# Reshaping an antibody against acylphosphatase

The target is acylphosphatase, a small enzyme that hydrolyzes acyl phosphates. Its site is a mostly helical surface, bordered by a loop and a strand, and the binder is an antibody Fv.

Target: MKQAQHFFISGRVQGVGFRWATCNRAIDLQLTGWVRNLSDGRVEVWAEGEALSLAHLAEWLKHGPSTARVEGLSESMVEAKNYKDFREIA

Starting design: VH: EVQLVQSGAEVKKPGESLKISCKGSGYDSDNYLTGWVRQMPGKGLEWMGLILLSKDLIEYSPSFQGQVTISADKSITTAYLQWSSLKASDTAMYYCARSPLPNGPYLWSWGQGTLVTVSS VL: DIVMTQTPLSSPVTLGQPASISCRSSQSLLRRFYGHSLSWLQQRPGQPPRLLIYEASNRASGVPDRFSGSGAGTDFTLKISRVEAEDVGVYYCMQTRVGSYTFGGGTKVEIK

The two are predicted to dock like this:
């Protein structure tokens, strides 16, 4: 069953390869959606796919790439928008 | 280090119920999926399904859907495998195994196994 | 489901000689960025399985370097460069690319 989740990641998460690493992880988990930087310094992620894949992504986002320092993660269930790929967006 | 300890061997008759357990220690169970694997006497390994306690997520292999129940008690870091009515063909060794979520899935830790014997 | 086919079923090997075990999947196990979703397990007689190789080629902690994994896509190989007495047992490949995980049928390694 396809699900969708929406995440906000806070901490030292911009300028550290976070978005690129998130895309790679999401693609390998067969998830679609997007990742972007927010003007307040957070990273925002929208991911759609299998529940187990979303759980793996959520756990990975608590840490991010080794160059990041994640201080917080919020997540919520959302309605899928049926994105076709996973990419960085502006 | 995650250590998995399973409940002891069981000798049962057809039609009886059974619930076997797999208790983890050494790491927060919220960060692991726990899988169940059957090995019939003299046969190979068969994936039965998994549970992820932190998300109340349970997935079964198609061959085992409706045949067993996978459950857990997060407060004591224990996963369960349960039959409502055993058959002689359920005679097997049953293993639990765990895979860490962020870097998996691969089955890093295995329990010692629970031998279930079902005979008249 | 992804079908995993192992050959040979049995591999009798002279002590100190190499062994090679093949595993073929019905679908590609390639991940674009994080290696292949293929593990190798060892089950010694009377013991639970243990992880030998993850992501097709990475040795798990405590696994001797005489064990090596290779392959890509749908074709994978486990090699033991010099078989020792403690290597007797059954070896399984396992795919974790798709949520209903599957094992190969197993390969018994024994000393002849």
């Amino acid at each position: 069953m396809k699900q969708a989740q929406h995440f906000f990641i806070s901490g030292r998460v911009q300028g550290v390869g976070f978005r690129w690493a998130t895309c790679n992880r999401a693609i390998d988990l067969q998830l679609t959606g997007w990742v972007r930087n927010l003007s307040d310094g957070r990273v925002e992620v929208w991911a759609e796919g299998e529940a187990l894949s979303l759980a793996h992504l959520a756990e990975w986002l608590k840490h991010g790439p080794s160059t990041a320092r994640v201080e917080g993660l919020s997540e919520s269930m959302v309605e899928a928008k049926n994105y076709k790929d996973f990419r960085e967006i502006a | 280090e995650v250590q998995l300890v399973q409940s002891g061997a069981e000798v049962k008759k057809p039609g009886e119920s059974l619930k076997i357990s797999c208790k983890g220690s050494g790491y927060d169970s919220d960060n692991y999926l726990t899988g169940w694997v059957r090995q019939m006497p003299g046969k190979g390994l068969e994936w039965m399904g998994l549970i992820l306690l932190s998300k109340d997520l349970i997935e079964y292999s198609p061959s085992f859907q409706g045949q067993v129940t996978i459950s857990a008690d997060k407060s004591i870091t224990t996963a369960y495998l349960q039959w409502s009515s055993l058959k002689a063909s359920d005679t097997a060794m049953y293993y639990c195994a765990r895979s860490p979520l962020p870097n998996g899935p691969y089955l890093w830790s295995w329990g010692q196994g629970t031998l279930v014997t079902v005979s008249s | 489901d992804i079908v995993m086919t192992q050959t040979p079923l049995s591999s009798p090997v002279t002590l100190g000689q190499p062994a090679s075990i093949s595993c073929r999947s019905s679908q590609s196990l390639l991940r674009r960025f994080y290696g292949h979703s293929l593990s190798w397990l060892q089950q010694r007689p009377g013991q639970p399985p243990r992880l030998l190789i993850y992501e097709a080629s990475n040795r798990a902690s405590g696994v001797p370097d005489r064990f090596s994994g290779s392959g890509a896509g749908t074709d994978f190989t486990l090699k033991i460069s010099r078989v020792e007495a403690e290597d007797v047992g059954v070896y399984y490949c396992m795919q974790t690319r798709v949520g209903s995980y599957t094992f190969g049928g197993g390969t018994k390694v024994e000393i002849k």

Every structure and every effect on binding here comes from computation, not experiment. Numbering runs sequentially along each chain rather than following an antibody scheme.

At the start, the light-chain loops gather around target D28, while the heavy-chain loops cover target A51, L52, H56 and E59 and reach E75. Each design is made from the incumbent, the best so far, and compared with it. Swaps carry forward only when their design becomes the incumbent.

## Light-chain F33P

Q: What does proline do at light-chain F33, in CDR-L1?

A: Predicted binding is weaker. The phenylalanine rests against target N24, I27 and D28, with a backbone hydrogen bond to D28. The variant cannot be placed reliably, but proline lacks an amide hydrogen and restricts the backbone, so it may disrupt that bonding.

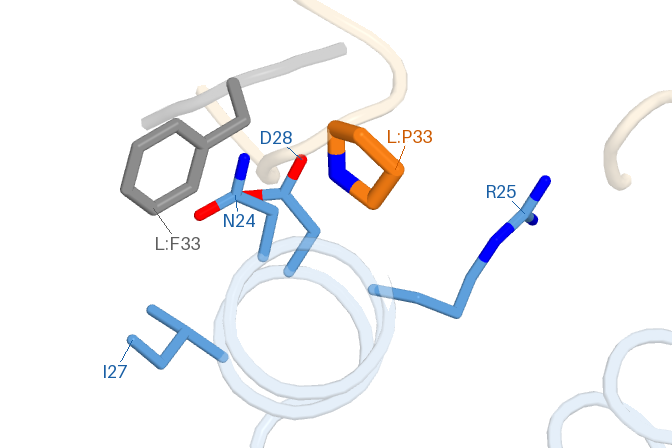
Light-chain F33P is overlaid on the earlier pose near target N24, I27 and D28, with the old side chain gray, the new one orange and target residues blue. Here and below, any dashes link polar atoms that lie close in one sampled model; the description keeps to bonds found in a majority of the models.

## Heavy-chain L101Q and light-chain R31Q

Q: How does the design fare with glutamine in both CDR-H3 and CDR-L1?

A: It is predicted to bind more weakly. Heavy-chain L101 lies against target H56 and E59, and light-chain R31 against target D28. Losing a nonpolar surface or a positive charge beside an acid could each hurt, but the new arrangement is uncertain.

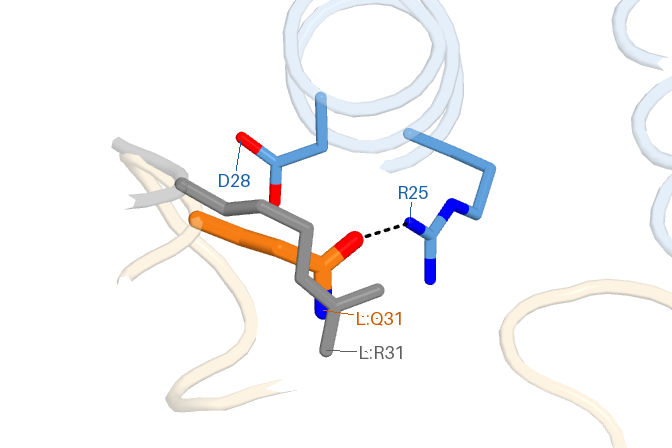
Light-chain R31Q is shown with target R25 and D28.

## Heavy-chain N31R/L57M/G104Q

Q: What follows from one swap in each heavy-chain CDR?

A: Weaker predicted binding follows. In the incumbent, heavy-chain L57 sits against target A51 and L52, while heavy-chain N31 and G104 graze target E59 and H56, respectively. Longer side chains may crowd this helix, though no dependable pose shows it.

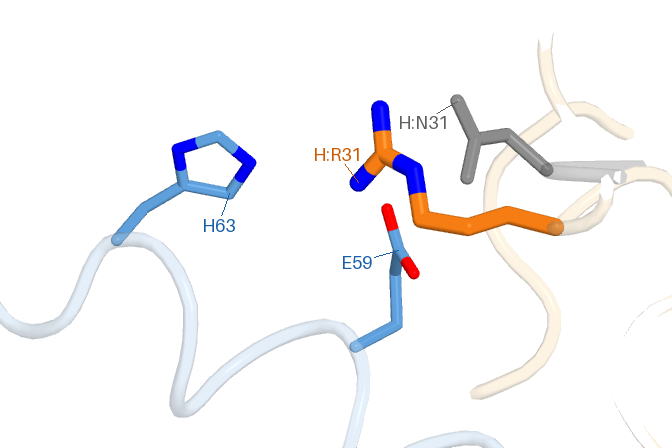
Heavy-chain N31R is overlaid on the earlier pose beside target E59 and H63.

## Heavy-chain L101Y and light-chain R97G

Q: What if CDR-H3 gains a ring while CDR-L3 gives up a side chain?

A: Modelled binding weakens. Light-chain R97 hydrogen-bonds to the backbone of target D28 and leans on target Q30, a reach glycine lacks. Tyrosine may also fit less well than leucine against target H56 and E59. With the variant's placement unresolved, neither swap can be singled out.

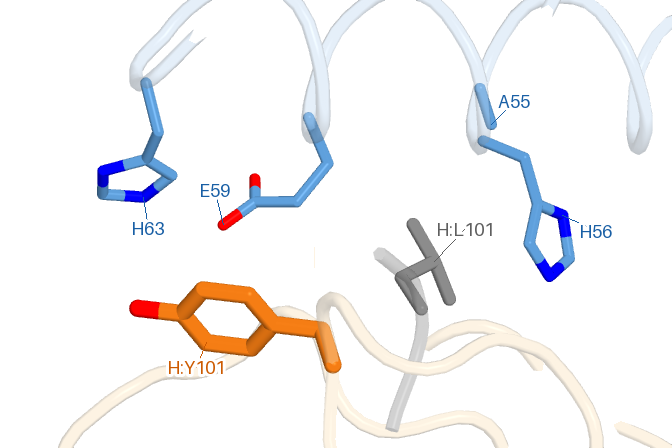
Heavy-chain L101Y is superimposed on the earlier pose among target A55, H56, E59 and H63.

## Heavy-chain L33Q/L57K/P102Q

Q: How do polar replacements across the heavy-chain CDRs compare?

A: Predicted binding is weaker. Heavy-chain L33 skims target H56, heavy-chain L57 covers target A51 and L52, and heavy-chain P102 meets target E59 and W60. The new contacts are unknown, but lysine's charge facing a nonpolar patch is one plausible cost.

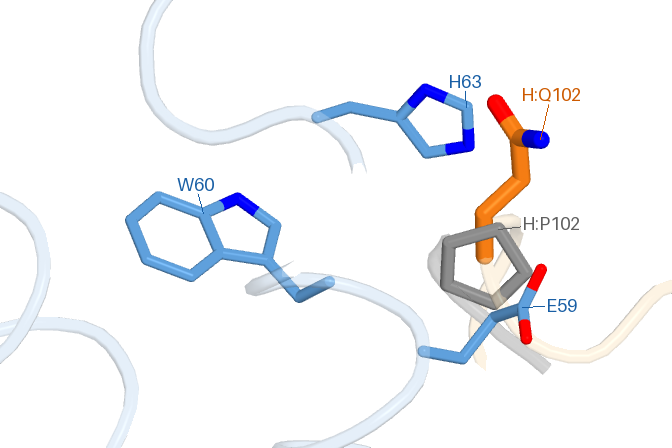
Heavy-chain P102Q is laid over the earlier pose near target E59, W60 and H63.

## Light-chain R32W/Y34W

Q: What do two tryptophans do in CDR-L1?

A: They weaken predicted binding. Both original residues make backbone hydrogen bonds to target D28, with the arginine also touching target I27 and the tyrosine target N24 and R25. Bulky indoles might dislodge the loop, although the variant yields no trustworthy structure.

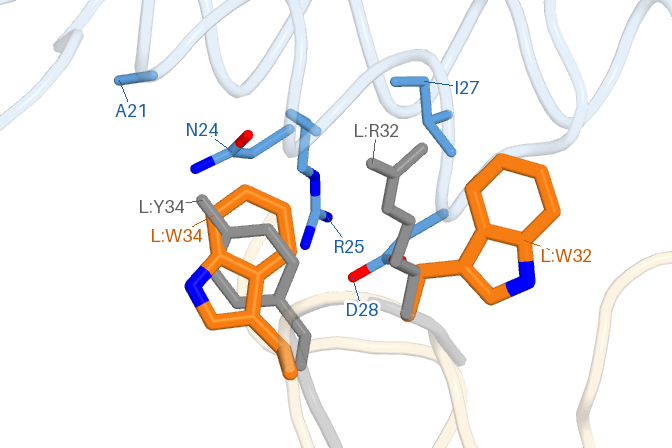
Light-chain R32W/Y34W appears with target N24, R25, I27 and D28.

## Light-chain R97S

Q: What happens when this CDR-L3 arginine alone becomes serine?

A: Binding is predicted to be weaker. Serine is probably too short to replace arginine's contacts with target Q30 and the D28 backbone, and no other swap is present to compensate. That remains an inference, since the pose is uncertain.

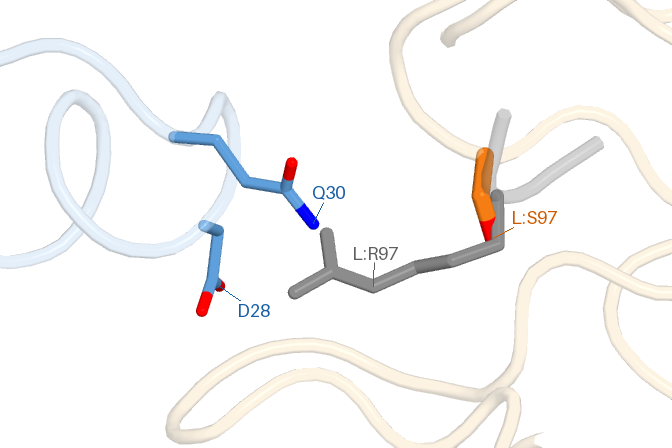
Light-chain R97S is drawn beside target D28 and Q30.

## Light-chain G99S

Q: And if serine replaces a nearby CDR-L3 glycine?

A: Predicted binding is stronger, and this design becomes the incumbent. Neither residue touches the target consistently, so contacts do not explain the gain. Serine allows fewer backbone shapes than glycine and may steady the loop.

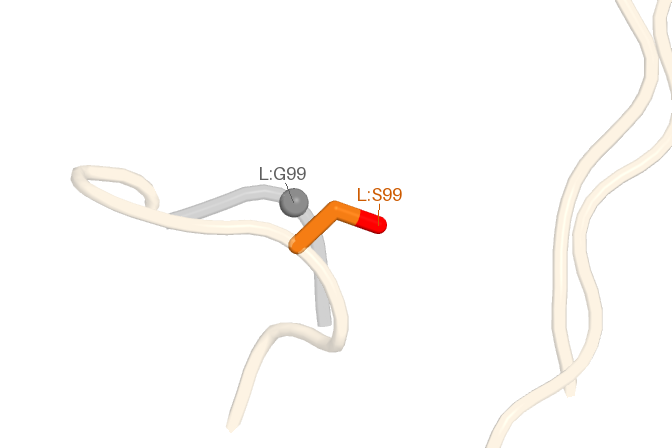
Light-chain G99S is shown with no target residue close enough to draw.

## Heavy-chain L50I/L52M/G104Y

Q: What comes of exchanging two CDR-H2 leucines and putting tyrosine in CDR-H3?

A: Predicted binding is far weaker. Heavy-chain L50, L52 and G104 only brush target L52, A55 and H56, respectively. Light contact need not mean spare room: the new shapes may disturb the antibody's own packing, though no reliable pose is available to check.

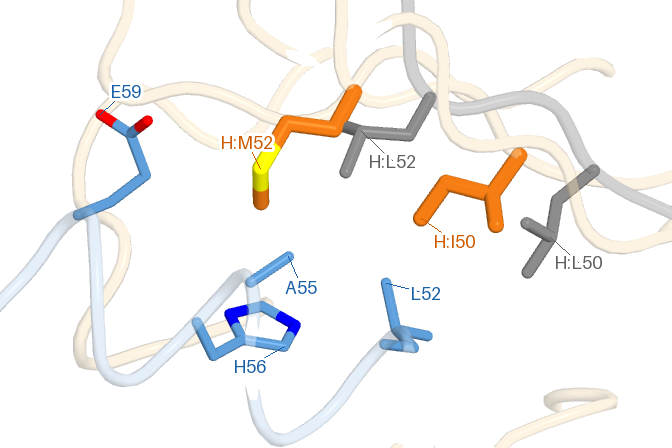
Heavy-chain L50I/L52M is shown with target L52, A55, H56 and E59.

## Light-chain L30F/Y34F

Q: How does CDR-L1 take two new phenylalanines?

A: The pair strengthens predicted binding and carries forward. Light-chain F34 keeps the tyrosine's contacts with target N24 and D28, including the backbone hydrogen bond, and adds packing against target R25. Light-chain position 30 has no stable contact before or after. Dropping the hydroxyl may help the ring settle against arginine's hydrocarbon stem, but either swap could be responsible.

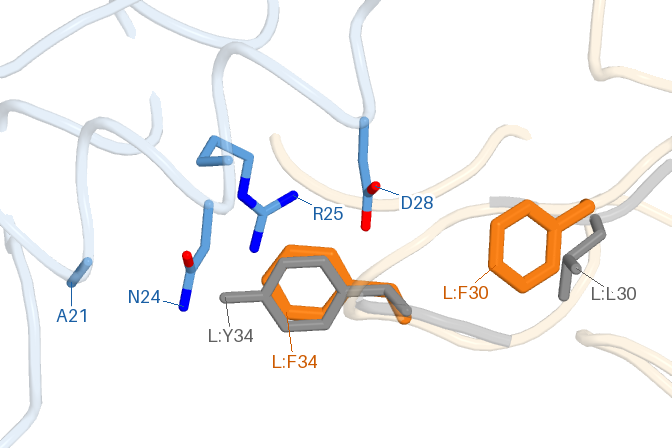
Light-chain L30F/Y34F appears near target A21, N24, R25 and D28.

## Heavy-chain L57I and light-chain S37W/R97F

Q: What results from isoleucine in CDR-H2 with aromatics in CDR-L1 and CDR-L3?

A: Predicted binding is stronger, making this the incumbent. Light-chain W37 reaches target L29 and H56, where serine made no lasting contact. Light-chain F97 gives up the arginine's contacts, and heavy-chain I57 keeps target A51 but leaves target L52.

The pose also shifts. Heavy-chain L50 now meets target L52, heavy-chain P105 meets target H56, and light-chain R31 hydrogen-bonds to the target D28 backbone. Light-chain F33 loses target I27, while light-chain F34 loses target N24 and its backbone bond to D28. Tryptophan bridging the helices plausibly helps repay these losses, though its share is not isolated.

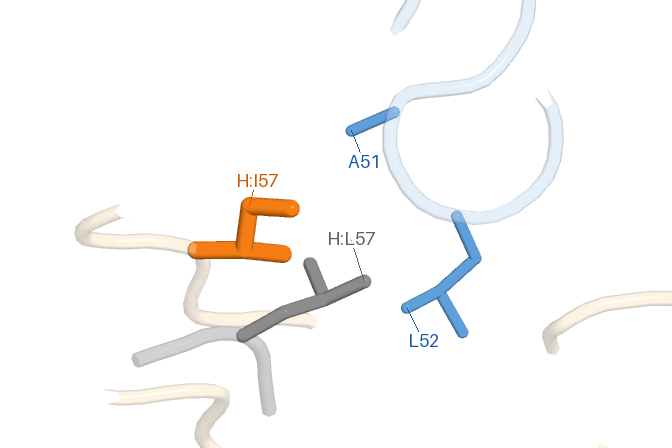
Heavy-chain L57I is drawn with target A51 and L52.

## Heavy-chain K55R and light-chain W37Y

Q: What if CDR-H2 trades one base for another, and CDR-L1 one aromatic for another?

A: Modelled binding is much weaker. Arginine preserves the salt bridge to target E75 and adds contact with target A55. Tyrosine, however, leaves target L29 and H56 and merely grazes R25.

Heavy-chain L50 and P105 lose their packing, and light-chain R31 exchanges target L29 for packing and a hydrogen bond at Q30. Heavy-chain L101 gains a backbone hydrogen bond to target H56. The lost nonpolar packing seems to outweigh the added bonds.

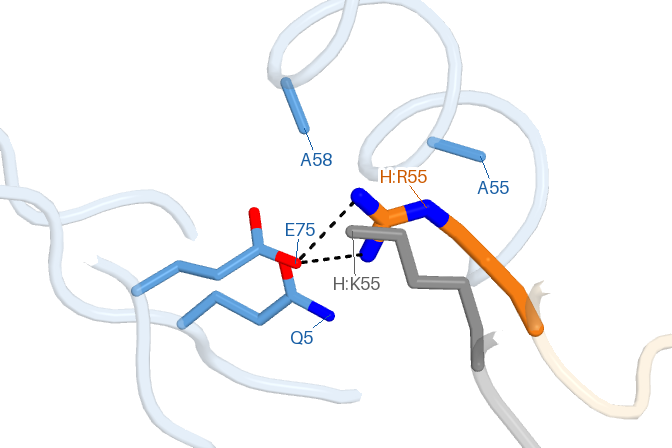
Heavy-chain K55R is shown among target Q5, A55, A58 and E75.

## Heavy-chain P102S and light-chain R32K

Q: How do serine in CDR-H3 and lysine in CDR-L1 fare together?

A: They give stronger predicted binding and join the incumbent. Lysine retains the backbone hydrogen bond to target D28, serine only skims target E59 where proline packed, and light-chain W37 loses target L29. These contacts do not account for the improvement.

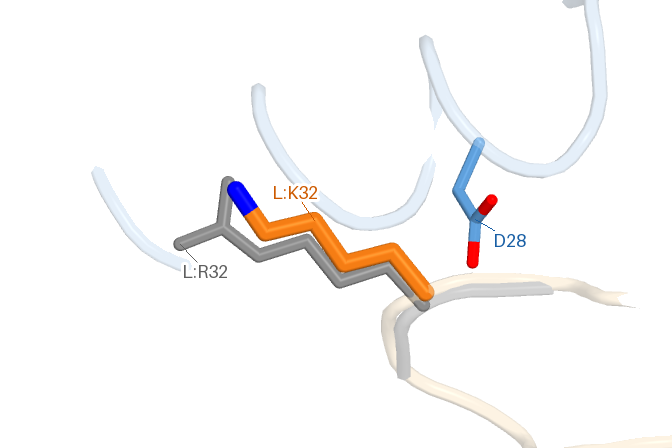
Light-chain R32K appears beside target D28.

## Light-chain N58K

Q: Does a positive charge in CDR-L2 make a difference?

A: Predicted binding is about the same, so the incumbent stays. Neither asparagine nor lysine engages the target steadily. Light-chain W37 regains target L29 without evident benefit.

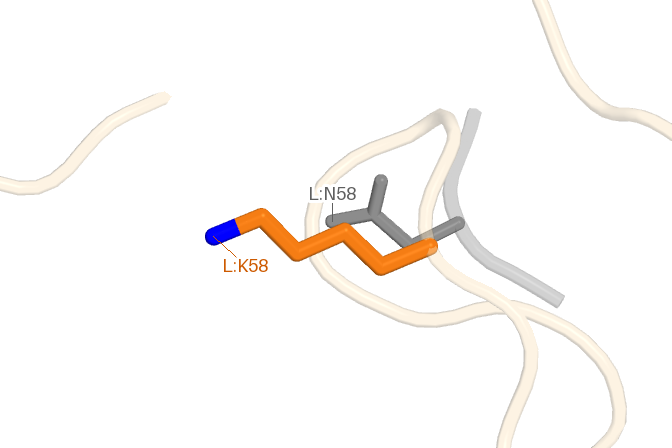
Light-chain N58K is shown with no target residue within drawing range.

## Heavy-chain S102R and light-chain R31Y/F34Y

Q: What happens with arginine in CDR-H3 and two tyrosines in CDR-L1?

A: Predicted binding weakens sharply. Light-chain R31 hydrogen-bonds to the target D28 backbone and lies along D28 and L29, while light-chain F34 covers target R25 and L29. Heavy-chain S102 hardly reaches target E59. Losing the light-chain arginine is a plausible cause, but the swaps come together and the new pose is unresolved.

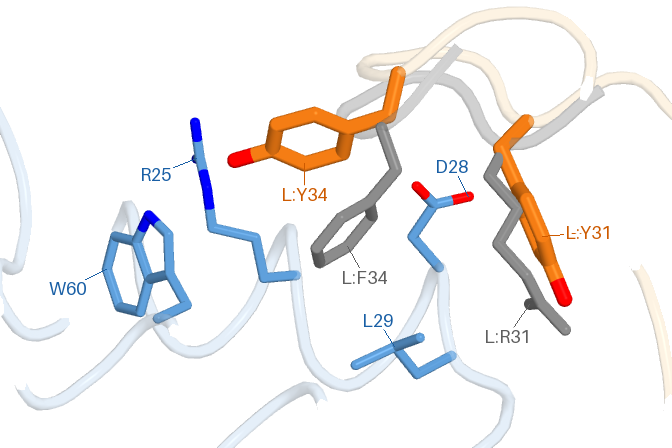
Light-chain R31Y/F34Y is overlaid on the earlier pose with target R25, D28, L29 and W60.

## Heavy-chain P105G

Q: What does glycine do in place of this CDR-H3 proline?

A: It makes predicted binding weaker. Proline's ring presses against target H56, which glycine scarcely touches. Heavy-chain L101 gains a backbone hydrogen bond to that histidine, and light-chain F34 and W37 pick up target D28 and L29, respectively. Proline's packing, its rigidity or both appear to be worth more.

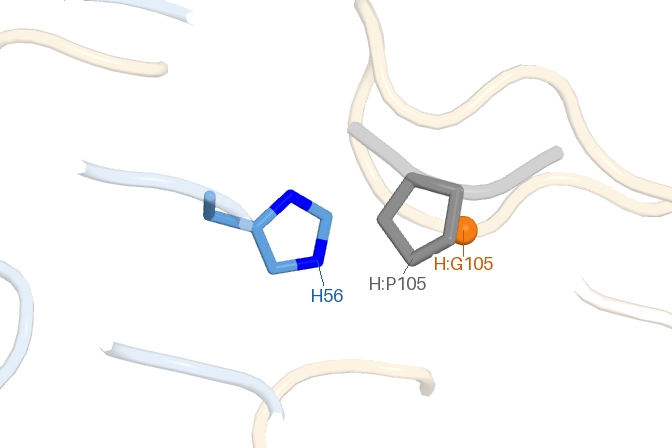
Heavy-chain P105G is drawn next to target H56.

## Heavy-chain S102W and light-chain F33T/F34Y

Q: How does tryptophan in CDR-H3 combine with two hydroxyl groups in CDR-L1?

A: The design is predicted to bind more weakly. Tryptophan contacts target E59 more fully than serine. Threonine keeps the packing on target N24, R25 and D28 and adds hydrogen bonds to R25 and D28, while tyrosine still covers target R25 and L29. The contacts leave the loss unexplained, though stripping water from the new hydroxyls may cost more than the bonds return.

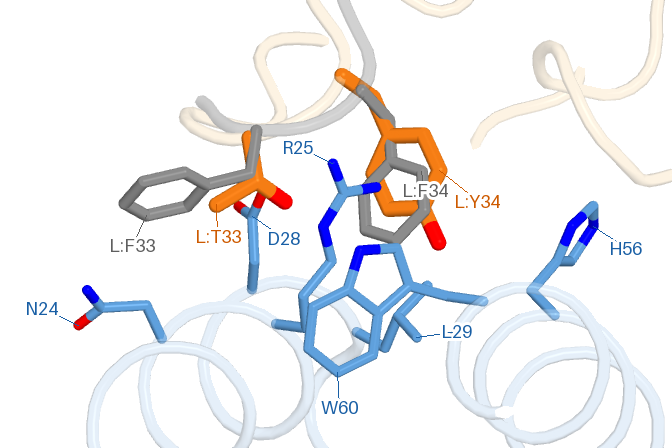
Light-chain F33T/F34Y appears with target N24, R25, D28 and L29.

## Heavy-chain S102P and light-chain R31N

Q: What if proline returns to CDR-H3 while asparagine enters CDR-L1?

A: Predicted binding is far weaker. Asparagine is shorter than arginine and uncharged, so it may miss the bond to the target D28 backbone and the packing on L29. Proline, replacing a serine that grazes target E59, also undoes half of an earlier favorable pair. No dependable pose separates these explanations.

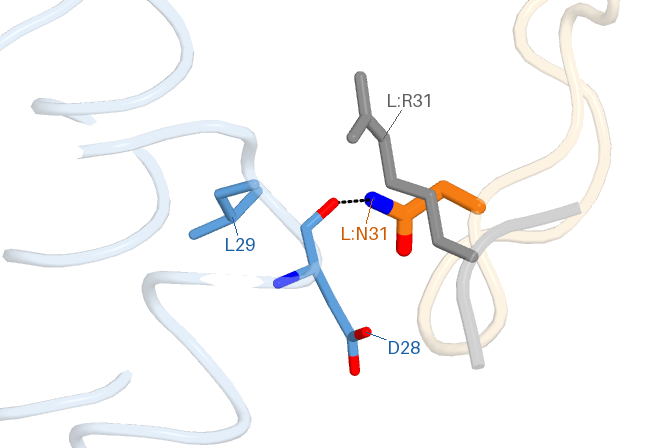
Light-chain R31N is shown beside target D28 and L29.

## The final design

The overall best is the incumbent established by heavy-chain P102S and light-chain R32K. It carries heavy-chain L57I/P102S and light-chain L30F/R32K/Y34F/S37W/R97F/G99S. Its predicted binding is far stronger than the starting design's, and its interface is modelled with confidence.

Final design: VH: EVQLVQSGAEVKKPGESLKISCKGSGYDSDNYLTGWVRQMPGKGLEWMGLILLSKDIIEYSPSFQGQVTISADKSITTAYLQWSSLKASDTAMYYCARSPLSNGPYLWSWGQGTLVTVSS VL: DIVMTQTPLSSPVTLGQPASISCRSSQSLFRKFFGHWLSWLQQRPGQPPRLLIYEASNRASGVPDRFSGSGAGTDFTLKISRVEAEDVGVYYCMQTFVSSYTFGGGTKVEIK

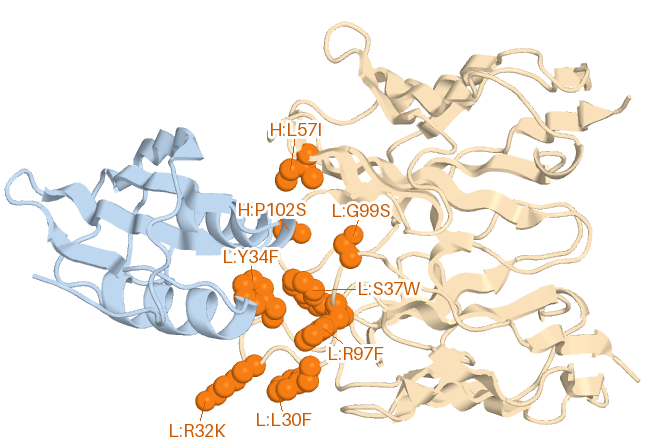
The whole final complex shows the target in pale blue, the binder in pale orange and side chains that differ from the start as orange spheres.

## What this target wants from a binder

The predictions favor a CDR-L1 wrapped around target D28. Light-chain R31 supplies a long, positive side chain that bonds to that residue's backbone, and light-chain K32 and F33 add backbone hydrogen bonds. Aromatics without hydroxyls complete the patch: light-chain F33 on target N24, R25 and D28, light-chain F34 on target R25 and L29, and light-chain W37 on target H56.

Along the other helix, they favor largely nonpolar cover, with heavy-chain I57 on target A51, heavy-chain L101 on target A55 and H56, heavy-chain P105 on target H56, and light-chain Y101 on target L52. Heavy-chain K55 forms a salt bridge with target E75, and heavy-chain N31 hydrogen-bonds to target E59. Heavy-chain E59 remains near the like-charged target E50, a pairing no swap tests. Away from direct contact, serine is preferred to glycine at light-chain position 99.

Single swaps argue against proline at light-chain 33, glycine at heavy-chain 105 and serine at light-chain 97, although phenylalanine at that last position is accepted alongside other changes. Combined swaps caution, less specifically, against replacing light-chain R31 or W37, making heavy-chain L101 more polar, or enlarging heavy-chain G104. Overall, the predictions favor keeping the hold on target D28 and the packing around target H56 over simply adding hydrogen bonds.